# Fitting a nanobody to a strand surface of 1,4-dihydroxy-2-naphthoyl-CoA hydrolase

A surface built from strands and loops poses a mixed chemical problem. Exposed backbone groups need hydrogen-bond partners, acidic side chains need polar company, and hydrophobic side chains need to be covered without crowding. All three occur together at this site on 1,4-dihydroxy-2-naphthoyl-CoA hydrolase from Prochlorococcus marinus.

Target sequence: MQSKTLQNWLHLQRIVRFGDTDAAGVIHFHQLLRWSHEAWEESLDRYGLKAVDVFPSSLGISTSTSVALPIVHCEADFFLPIGIGDKLNVQLVPVRLNIGSFEVQFTFQRREQNVAVALVRHRSIDSDSRRLCDLPEGIDRWLEASSLHRGVSAI

Starting nanobody sequence: EVQLVESGGGLVQPGGSLTLSCAASGFTISSFKMAWYRQAPGKKRELVAGITSRGLTIYMDSVKGRFTISRDNAKNSVYLQMNSLRAEDTAVYYCAAGLRGESGWDYWGQGTLVTVSS

Predicted structure:
């Protein structure tokens, strides 16, 4: 099958589980943000960036001054109900804001219907000094490769 | 009394433009998500465009790039700019308002008819 998948790291799938829902069988609001962050991590993985190479170690194994990517803003909302067994396509649109920050819009679709949207914004800091710094090279490459006007391969 | 009142519908030629307006009264839209739905004869009502209280937007695929949803909280209004209209855009367009973080829609307008015909 020929695929329009040069950027397959920007299209992810998720099945809604019972544990994602409240007593009425409807998705908890915070699940949109958790799913968004998971989709971002999966996008990086599919592109070829491993978590150990992108995120600082919390175990103190590394003494490096690696870059952290804290979330500085997030938002989300539902437009249609989401329930148990729904198969959702998650589309990511990453956008660089400046040399040290970016954001990702997440659109959740059931079949061809938009059911929810989220936005998560990150800023890079040096994990030791907590001062602003440039984005890691891997994130820079991921942002460039995620442009709709470029046909590039995952690393 | 809570109301959403749509206006700006009408007859337009293919390729033309219209701006729909939705004025809210009896509540302030600032904390509400807003959307435009449409319903063509014999079809189900479908989400055309949505906008969160903070301004994040979504669009159905067939209108992306042609339609723009916006909100003006100071005027308590939501708009749909429709460009490059096509015959398949013919429908009654409805404005809807719902509380942020809630599924479903609390208020609906009565609709405004858009007819795209050569």
């Amino acid at each position: 099958m020929q695929s329009k998948t040069l950027q397959n790291w920007l299209h992810l799938q998720r099945i809604v589980r019972f544990g994602d829902t409240d007593a009425a069988g409807v998705i908890h609001f915070h699940q949109l943000l958790r799913w968004s962050h998971e989709a971002w991590e999966e996008s990086l993985d599919r592109y070829g960036l491993k978590a150990v190479d992108v995120f600082p170690s919390s175990l103190g194994i590394s003494t490096s001054t690696s870059v952290a990517l804290p979330i500085v803003h997030c938002e989300a909302d539902f437009f249609l109900p989401i329930g148990i067994g729904d198969k959702l396509n998650v589309q990511l649109v990453p956008v660089r804001l400046n040399i040290g920050s970016f954001e990702v819009q997440f659109t959740f679709q059931r079949r061809e219907q938009n059911v929810a949207v989220a936005l998560v914004r990150h800023r890079s800091i040096d994990s030791d000094s907590r001062r602003l710094c440039d984005l890691p090279e891997g994130i820079d490459r991921w942002l460039e490769a995620s442009s709709l006007h470029r046909g590039v391969s995952a690393i | 009394e809570v109301q959403l009142v749509e206006s700006g519908g009408g007859l337009v030629q293919p390729g033309g433009s219209l701006t729909l307006s939705c004025a809210a009264s009896g509540f302030t839209i600032s904390s509400f998500k807003m959307a435009w739905y449409r319903q063509a004869p014999g079809k189900k009502r479908e989400l055309v465009a949505g906008i969160t209280s903070r301004g994040l937007t979504i669009y159905m695929d067939s209108v992306k790039g042609r339609f723009t949803i916006s909100r003006d909280n100071a005027k308590n209004s939501v708009y749909l700019q429709m460009n490059s209209l096509r015959a398949e855009d013919t429908a009654v367009y409805y404005c809807a308002a719902g509380l942020r973080g809630e599924s479903g829609w609390d208020y609906w307008g009565q609709g405004t008819l858009v007819t795209v015909s050569s």

All structures and binding outcomes here are computational estimates, and none has been measured. Residues are numbered sequentially along each chain, without an antibody numbering scheme.

In the starting model, binder Leu47, Thr52, Ile58 and Trp105 surround target Phe79, while binder Tyr37 hydrogen-bonds to its backbone. Binder Lys33 forms a salt bridge with target Asp77, and binder Leu56 lies across target Gln105, Val117, Ala118 and Leu119. Each candidate is built from and compared with the reference, the best design so far, which is initially this starting nanobody.

## Lys33 to Arg and Thr57 to Tyr

Replacing Lys33 in CDR1 with Arg and Thr57 in CDR2 with Tyr gives a predicted loss. In the reference, Lys33 pairs with target Asp77 and hydrogen-bonds to the backbone of target Phe78, while the Thr57 backbone bonds to target Gln105. The candidate cannot be placed reliably, so its contacts are unknown. Arginine's broader charged group may fit poorly, but either replacement could be responsible. Neither is kept.

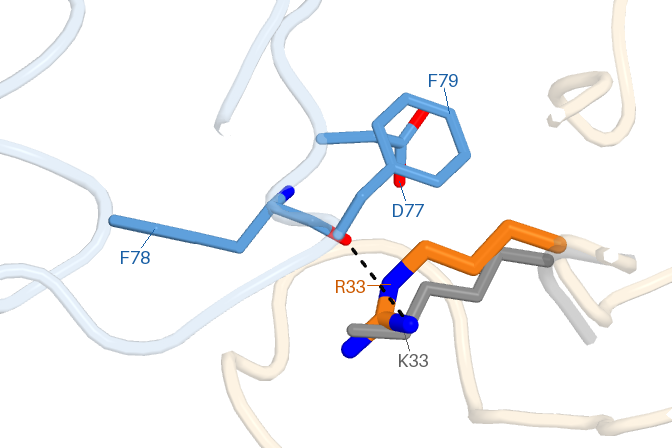
Lys33 to Arg, with the old side chain gray, the new one orange, and target Asp77, Phe78 and Phe79 blue. In every panel, a dashed line is a polar contact in that particular model; a bond that most other predictions lack is treated as absent in the text.

## Glu102 to Ser and Trp105 to Phe

With two CDR3 replacements, Glu102 to Ser and Trp105 to Phe, predicted binding is stronger. Position 102 only grazes target Asp77 and Phe78, before and after. Phe105 stays against target Phe79 but lacks tryptophan's hydrogen bond to that residue's backbone, and binder Thr52 gains a hydrogen bond to target Glu75.

Removing a negative charge near Asp77 plausibly eases repulsion, although this candidate cannot separate the two replacements. Both enter the new reference.

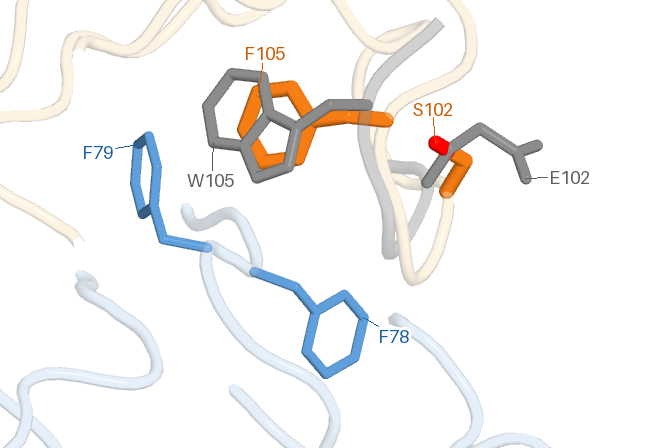
Glu102 to Ser and Trp105 to Phe, with target Phe78 and Phe79.

## Arg54 to Tyr

Arg54 to Tyr, in CDR2, leaves predicted binding about the same. Arginine only brushes target His73 and Glu75, whereas tyrosine rests against Glu75. Meanwhile, binder Thr52 and Leu56 lose their contacts with Glu75, and binder Ile58 loses target Val117. The new contact may simply offset these losses, and Arg54 stays.

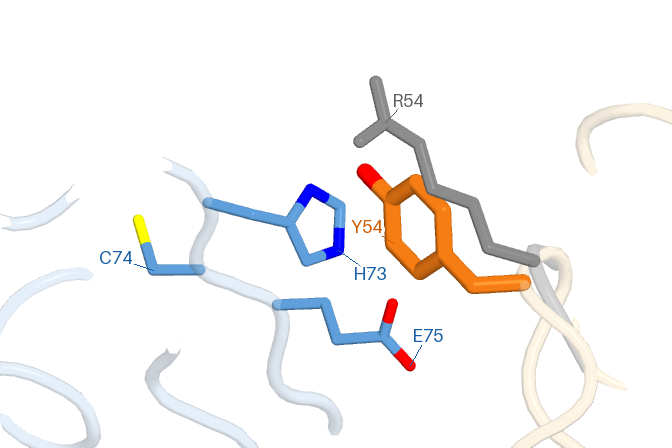
Arg54 to Tyr, with target His73, Cys74 and Glu75.

## Ser103 to Ala

A large predicted loss follows from Ser103 to Ala in CDR3. Serine lightly touches target Val26 and Phe78, and alanine sits more firmly against Phe78. Packing also increases elsewhere, but the salt bridge from binder Lys33 to target Asp77 disappears, as does the hydrogen bond from binder Thr52 to target Glu75. Extra packing seems a poor exchange for these polar interactions, so the reference keeps Ser103.

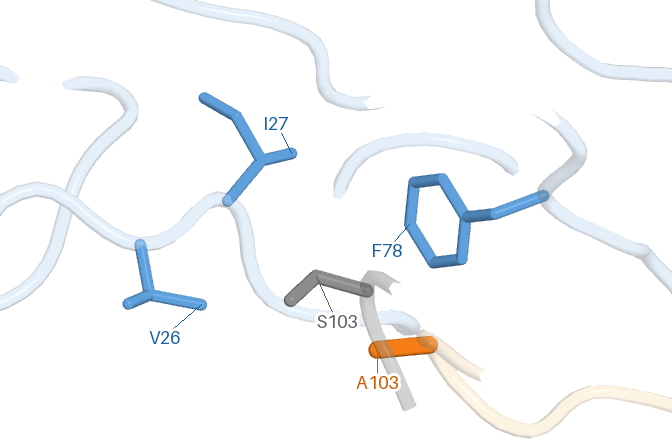
Ser103 to Ala, with target Val26, Ile27 and Phe78.

## Gly50 to Tyr

The candidate carrying Gly50 to Tyr in CDR2 comes out far behind in the prediction. Glycine makes only marginal contact with target Phe79, and the tyrosine version yields no trustworthy arrangement of the complex. A light contact need not mean spare room: several binder residues already surround Phe79, and another ring probably crowds them. Gly50 remains.

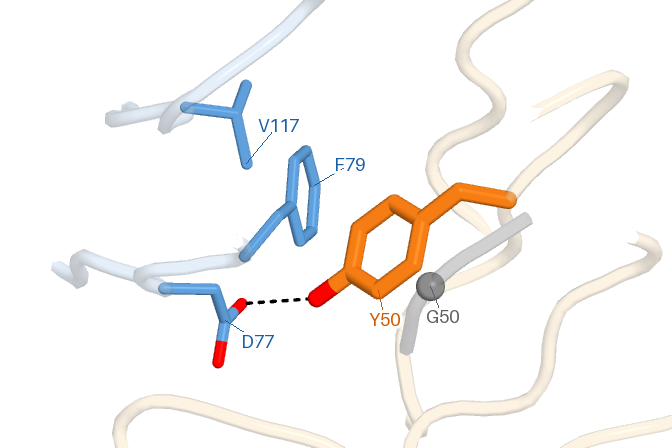
Gly50 to Tyr, with target Asp77, Phe79 and Val117.

## Arg54 to Lys

The predicted effect of Arg54 to Lys is neutral. Lysine keeps the positive charge and lies against target Glu75, which arginine only skims, and binder Lys33 adds contact with target Phe79. As with tyrosine, closer side-chain contact at position 54 brings no evident benefit. The reference is unchanged.

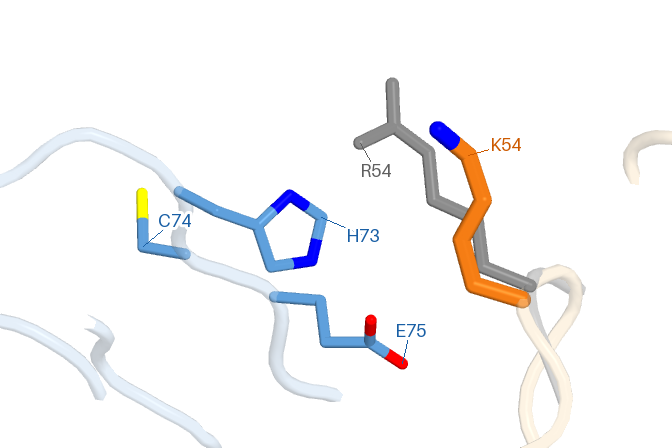
Arg54 to Lys, with target His73, Cys74 and Glu75.

## Phe105 to Tyr

Predicted binding is much weaker with Phe105 to Tyr. The ring still meets target Phe79 and now hydrogen-bonds to its backbone. Other contacts appear too, including binder Tyr37 with target Leu80 and a hydrogen bond from binder Arg54 to the backbone of target Cys74. These contacts do not explain the loss, a reminder that extra hydrogen bonds do not guarantee a predicted gain. Phe105 is retained.

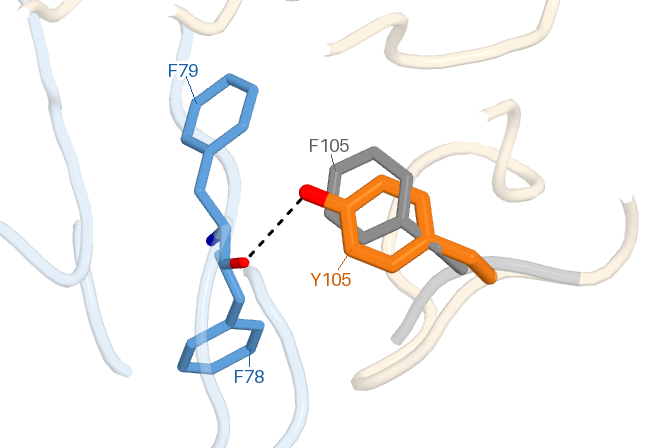
Phe105 to Tyr, with target Phe78 and Phe79.

## Thr28 to Ser

Thr28 to Ser, in CDR1, has a negative predicted effect. Neither residue makes steady contact with the target. Elsewhere, binder Leu56 loses target Ala118, and binder Asp61 approaches the like-charged target Glu112, although binder Lys33 and Arg54 gain some packing. The missing methyl group may act indirectly through loop shape, but the cause is uncertain. Thr28 stays.

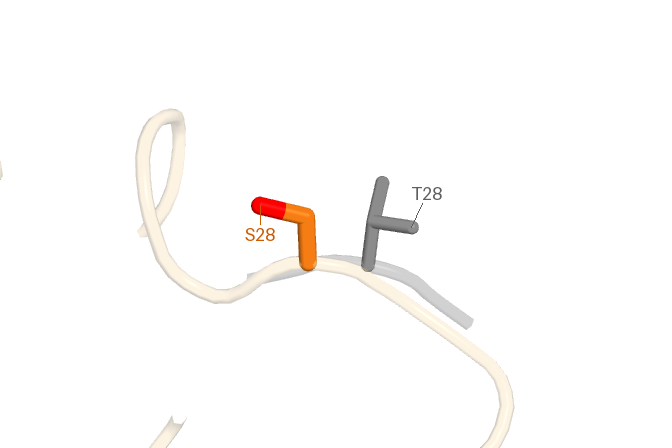
Thr28 to Ser, with no target residue close enough to draw.

## Ile58 to Leu

Ile58 to Leu, in CDR2, brings a slight predicted gain. Leucine preserves isoleucine's contacts with target Phe79, Asn114 and Val117 and also reaches Ala116. In addition, binder Lys33 meets target Phe79, and the backbone of binder Leu56 hydrogen-bonds to target Glu75. Moving the side-chain branch outward may let the same hydrophobic volume fit the strand a little better. Leu58 joins the reference.

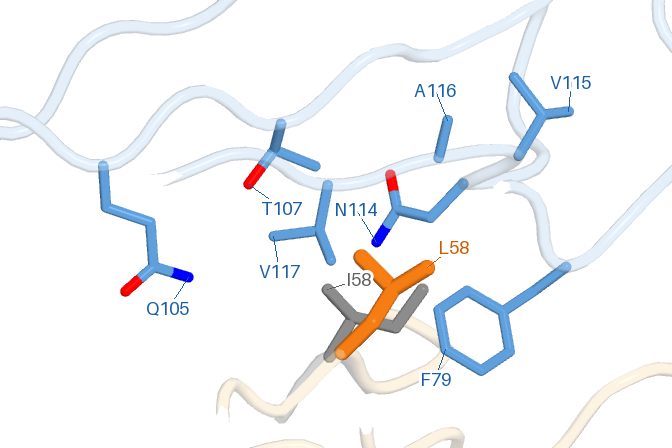
Ile58 to Leu, with target Phe79, Gln105, Thr107 and Asn114 through Val117.

## Arg54 to Gly

With Arg54 to Gly, the candidate comes out ahead in the prediction. Arginine in the current reference leans on target Glu75, whereas glycine hydrogen-bonds to it through the binder backbone. Binder Asp61 gains a hydrogen bond to target Asn114, and binder Ser103 settles against target Phe78. In exchange, binder Leu56 loses its bond to Glu75 and binder Leu58 its contact with target Phe79.

Since tyrosine and lysine make little difference here, the likely advantage is glycine's freedom to adopt a backbone shape that suits Glu75. Gly54 is carried forward.

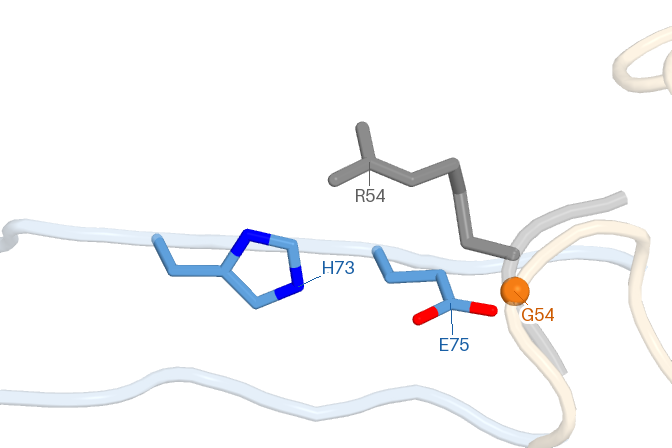
Arg54 to Gly, with target His73 and Glu75.

## Met34 to Tyr

Met34 to Tyr, in CDR1, comes out level in the prediction. Both residues have only a glancing contact with target Phe79, which may be why the added ring matters little. Binder Leu56 and Leu58 recover their contacts with target Glu75 and Phe79, respectively, while binder Asp61 loses its bond to target Asn114. The reference keeps Met34.

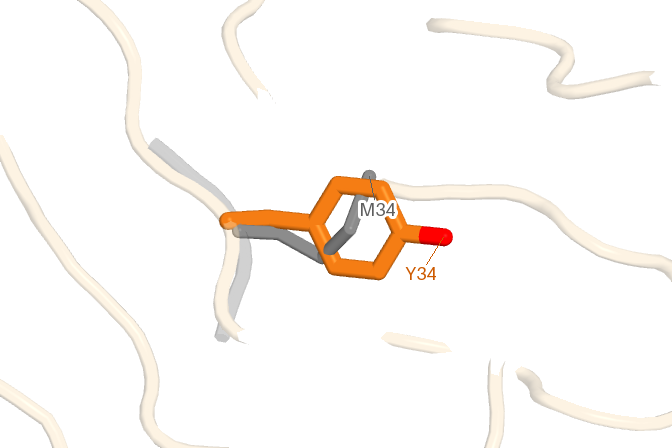
Met34 to Tyr, with no target residue near enough to show.

## Thr52 to Trp

The predicted effect of Thr52 to Trp in CDR2 is strongly negative. Threonine does two jobs, hydrogen-bonding to target Glu75 and lying against target Phe79. No dependable model of the complex emerges with tryptophan. Its bulky ring probably cannot fit this space, and the threonine hydroxyl is lost as well. Thr52 remains.

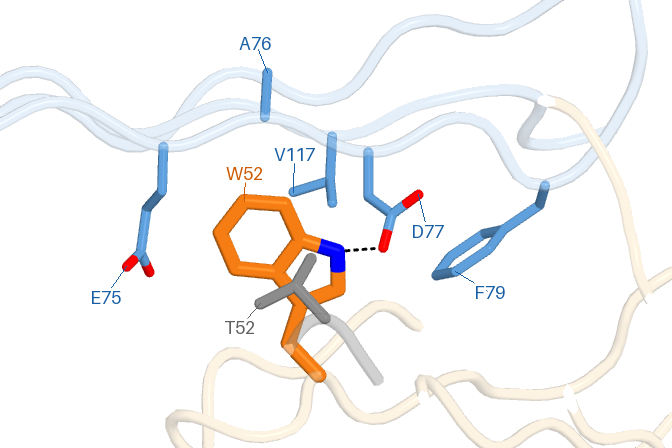
Thr52 to Trp, with target Glu75, Ala76, Asp77, Phe79 and Val117.

## Tyr59 to Ser

Predicted binding hardly changes with Tyr59 to Ser in CDR2. Both residues hydrogen-bond to target Asn114 through their backbone, and binder Leu58 regains contact with target Phe79. A main-chain interaction can survive a very different side chain, which likely explains the tolerance. The replacement is not adopted.

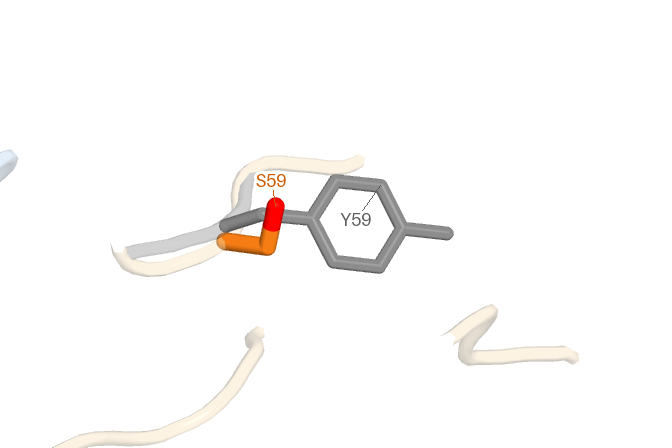
Tyr59 to Ser, with no target residue close enough to draw.

## Arg100 to Asn

Arg100 to Asn, in CDR3, gives neither a predicted gain nor a loss. Both residues sit at the fringe of target Asp77, while binder Ser103 shifts its contact from target Phe78 to Val26. Despite the nearby acid, arginine's charge appears to contribute little. The reference stands.

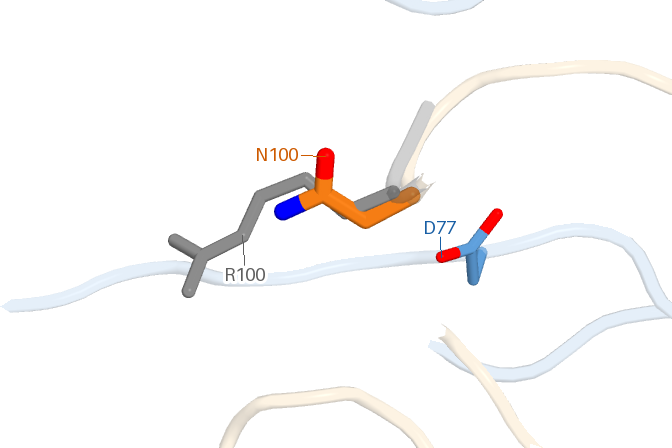
Arg100 to Asn, with target Asp77.

## Arg100 to Val

The prediction for Arg100 to Val is essentially unchanged from the reference. Valine trades arginine's faint contact with target Asp77 for a hydrophobic one with target Phe29. Binder Tyr59 and Lys64 reach target Ile155 and Ala154, but binder Asp61 loses its bond to target Asn114, and binder Ser103 loosens from target Phe78. These changes may cancel, and Arg100 stays.

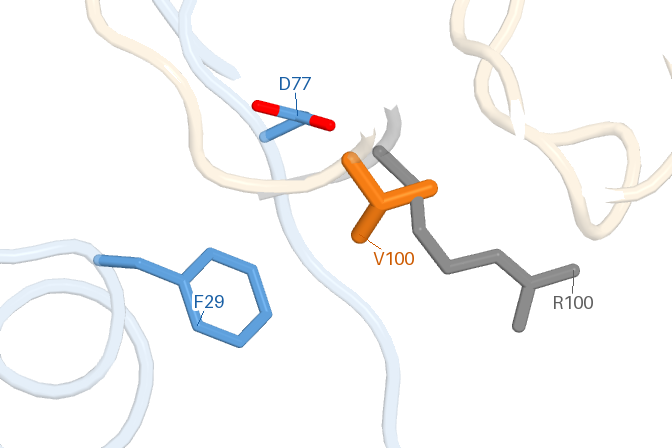
Arg100 to Val, with target Phe29 and Asp77.

## Phe105 to Trp

Phe105 to Trp restores the starting residue and has a neutral predicted effect. Either ring lies against target Phe79, and tryptophan does not recover its original hydrogen bond. Nearby packing reshuffles, with binder Leu58 gaining target Phe79 as binder Leu47 loses it. Phe105 is kept.

This result hints that Ser102 drives the earlier paired predicted gain, though positions 54 and 58 now differ too. It also argues against size alone as tyrosine's problem.

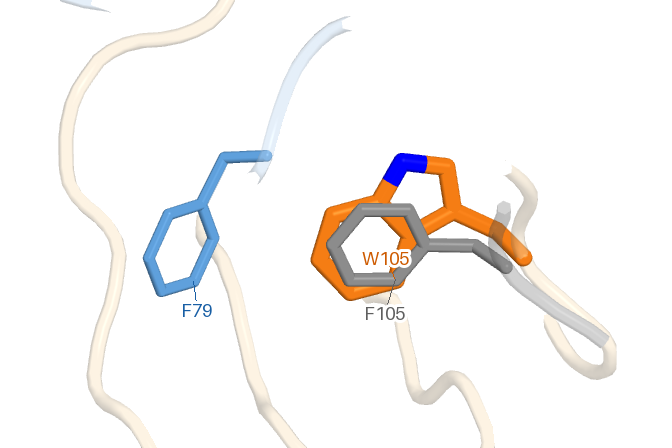
Phe105 to Trp, with target Phe79.

## The resulting design and what this target wants

The best design combines Arg54 to Gly, Ile58 to Leu, Glu102 to Ser and Trp105 to Phe. It comes out far ahead of the start in the prediction, and its interface is modelled with confidence.

Final nanobody sequence: EVQLVESGGGLVQPGGSLTLSCAASGFTISSFKMAWYRQAPGKKRELVAGITSGGLTLYMDSVKGRFTISRDNAKNSVYLQMNSLRAEDTAVYYCAAGLRGSSGFDYWGQGTLVTVSS

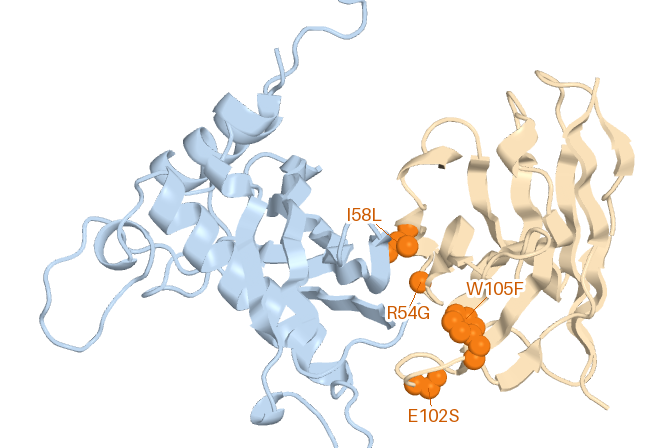
The whole final complex, with the target pale blue, the binder pale orange and side chains that differ from the start as orange spheres.

The predictions favor a close but uncrowded enclosure of target Phe79, formed by binder Lys33, Leu47, Thr52 and either Phe or Trp at 105. Beside it, they favor aliphatic side chains over the target strand from Asn114 to Leu119, supplied by binder Leu56 and Leu58.

Polar contacts complete the modelled fit. Binder Lys33 offers a positive charge to target Asp77, and binder Thr52 and Gly54 offer a small hydroxyl side chain and a flexible backbone to target Glu75. Binder Tyr37 bonds to the backbone of target Phe79, while the binder backbone at 59 and 101 engages target Asn114 and Asp77. Serine is favored at binder position 103 and, less certainly, at 102.

Binder positions 34, 59 and 100 tolerate the replacements tried without benefiting. The predictions argue against large rings at 50 or 52, Tyr at 105, Ala at 103, Ser at 28, and the combination of Arg33 with Tyr57. Overall, they favor preserving the polar contacts with target Glu75 and Asp77 over adding bulk around Phe79.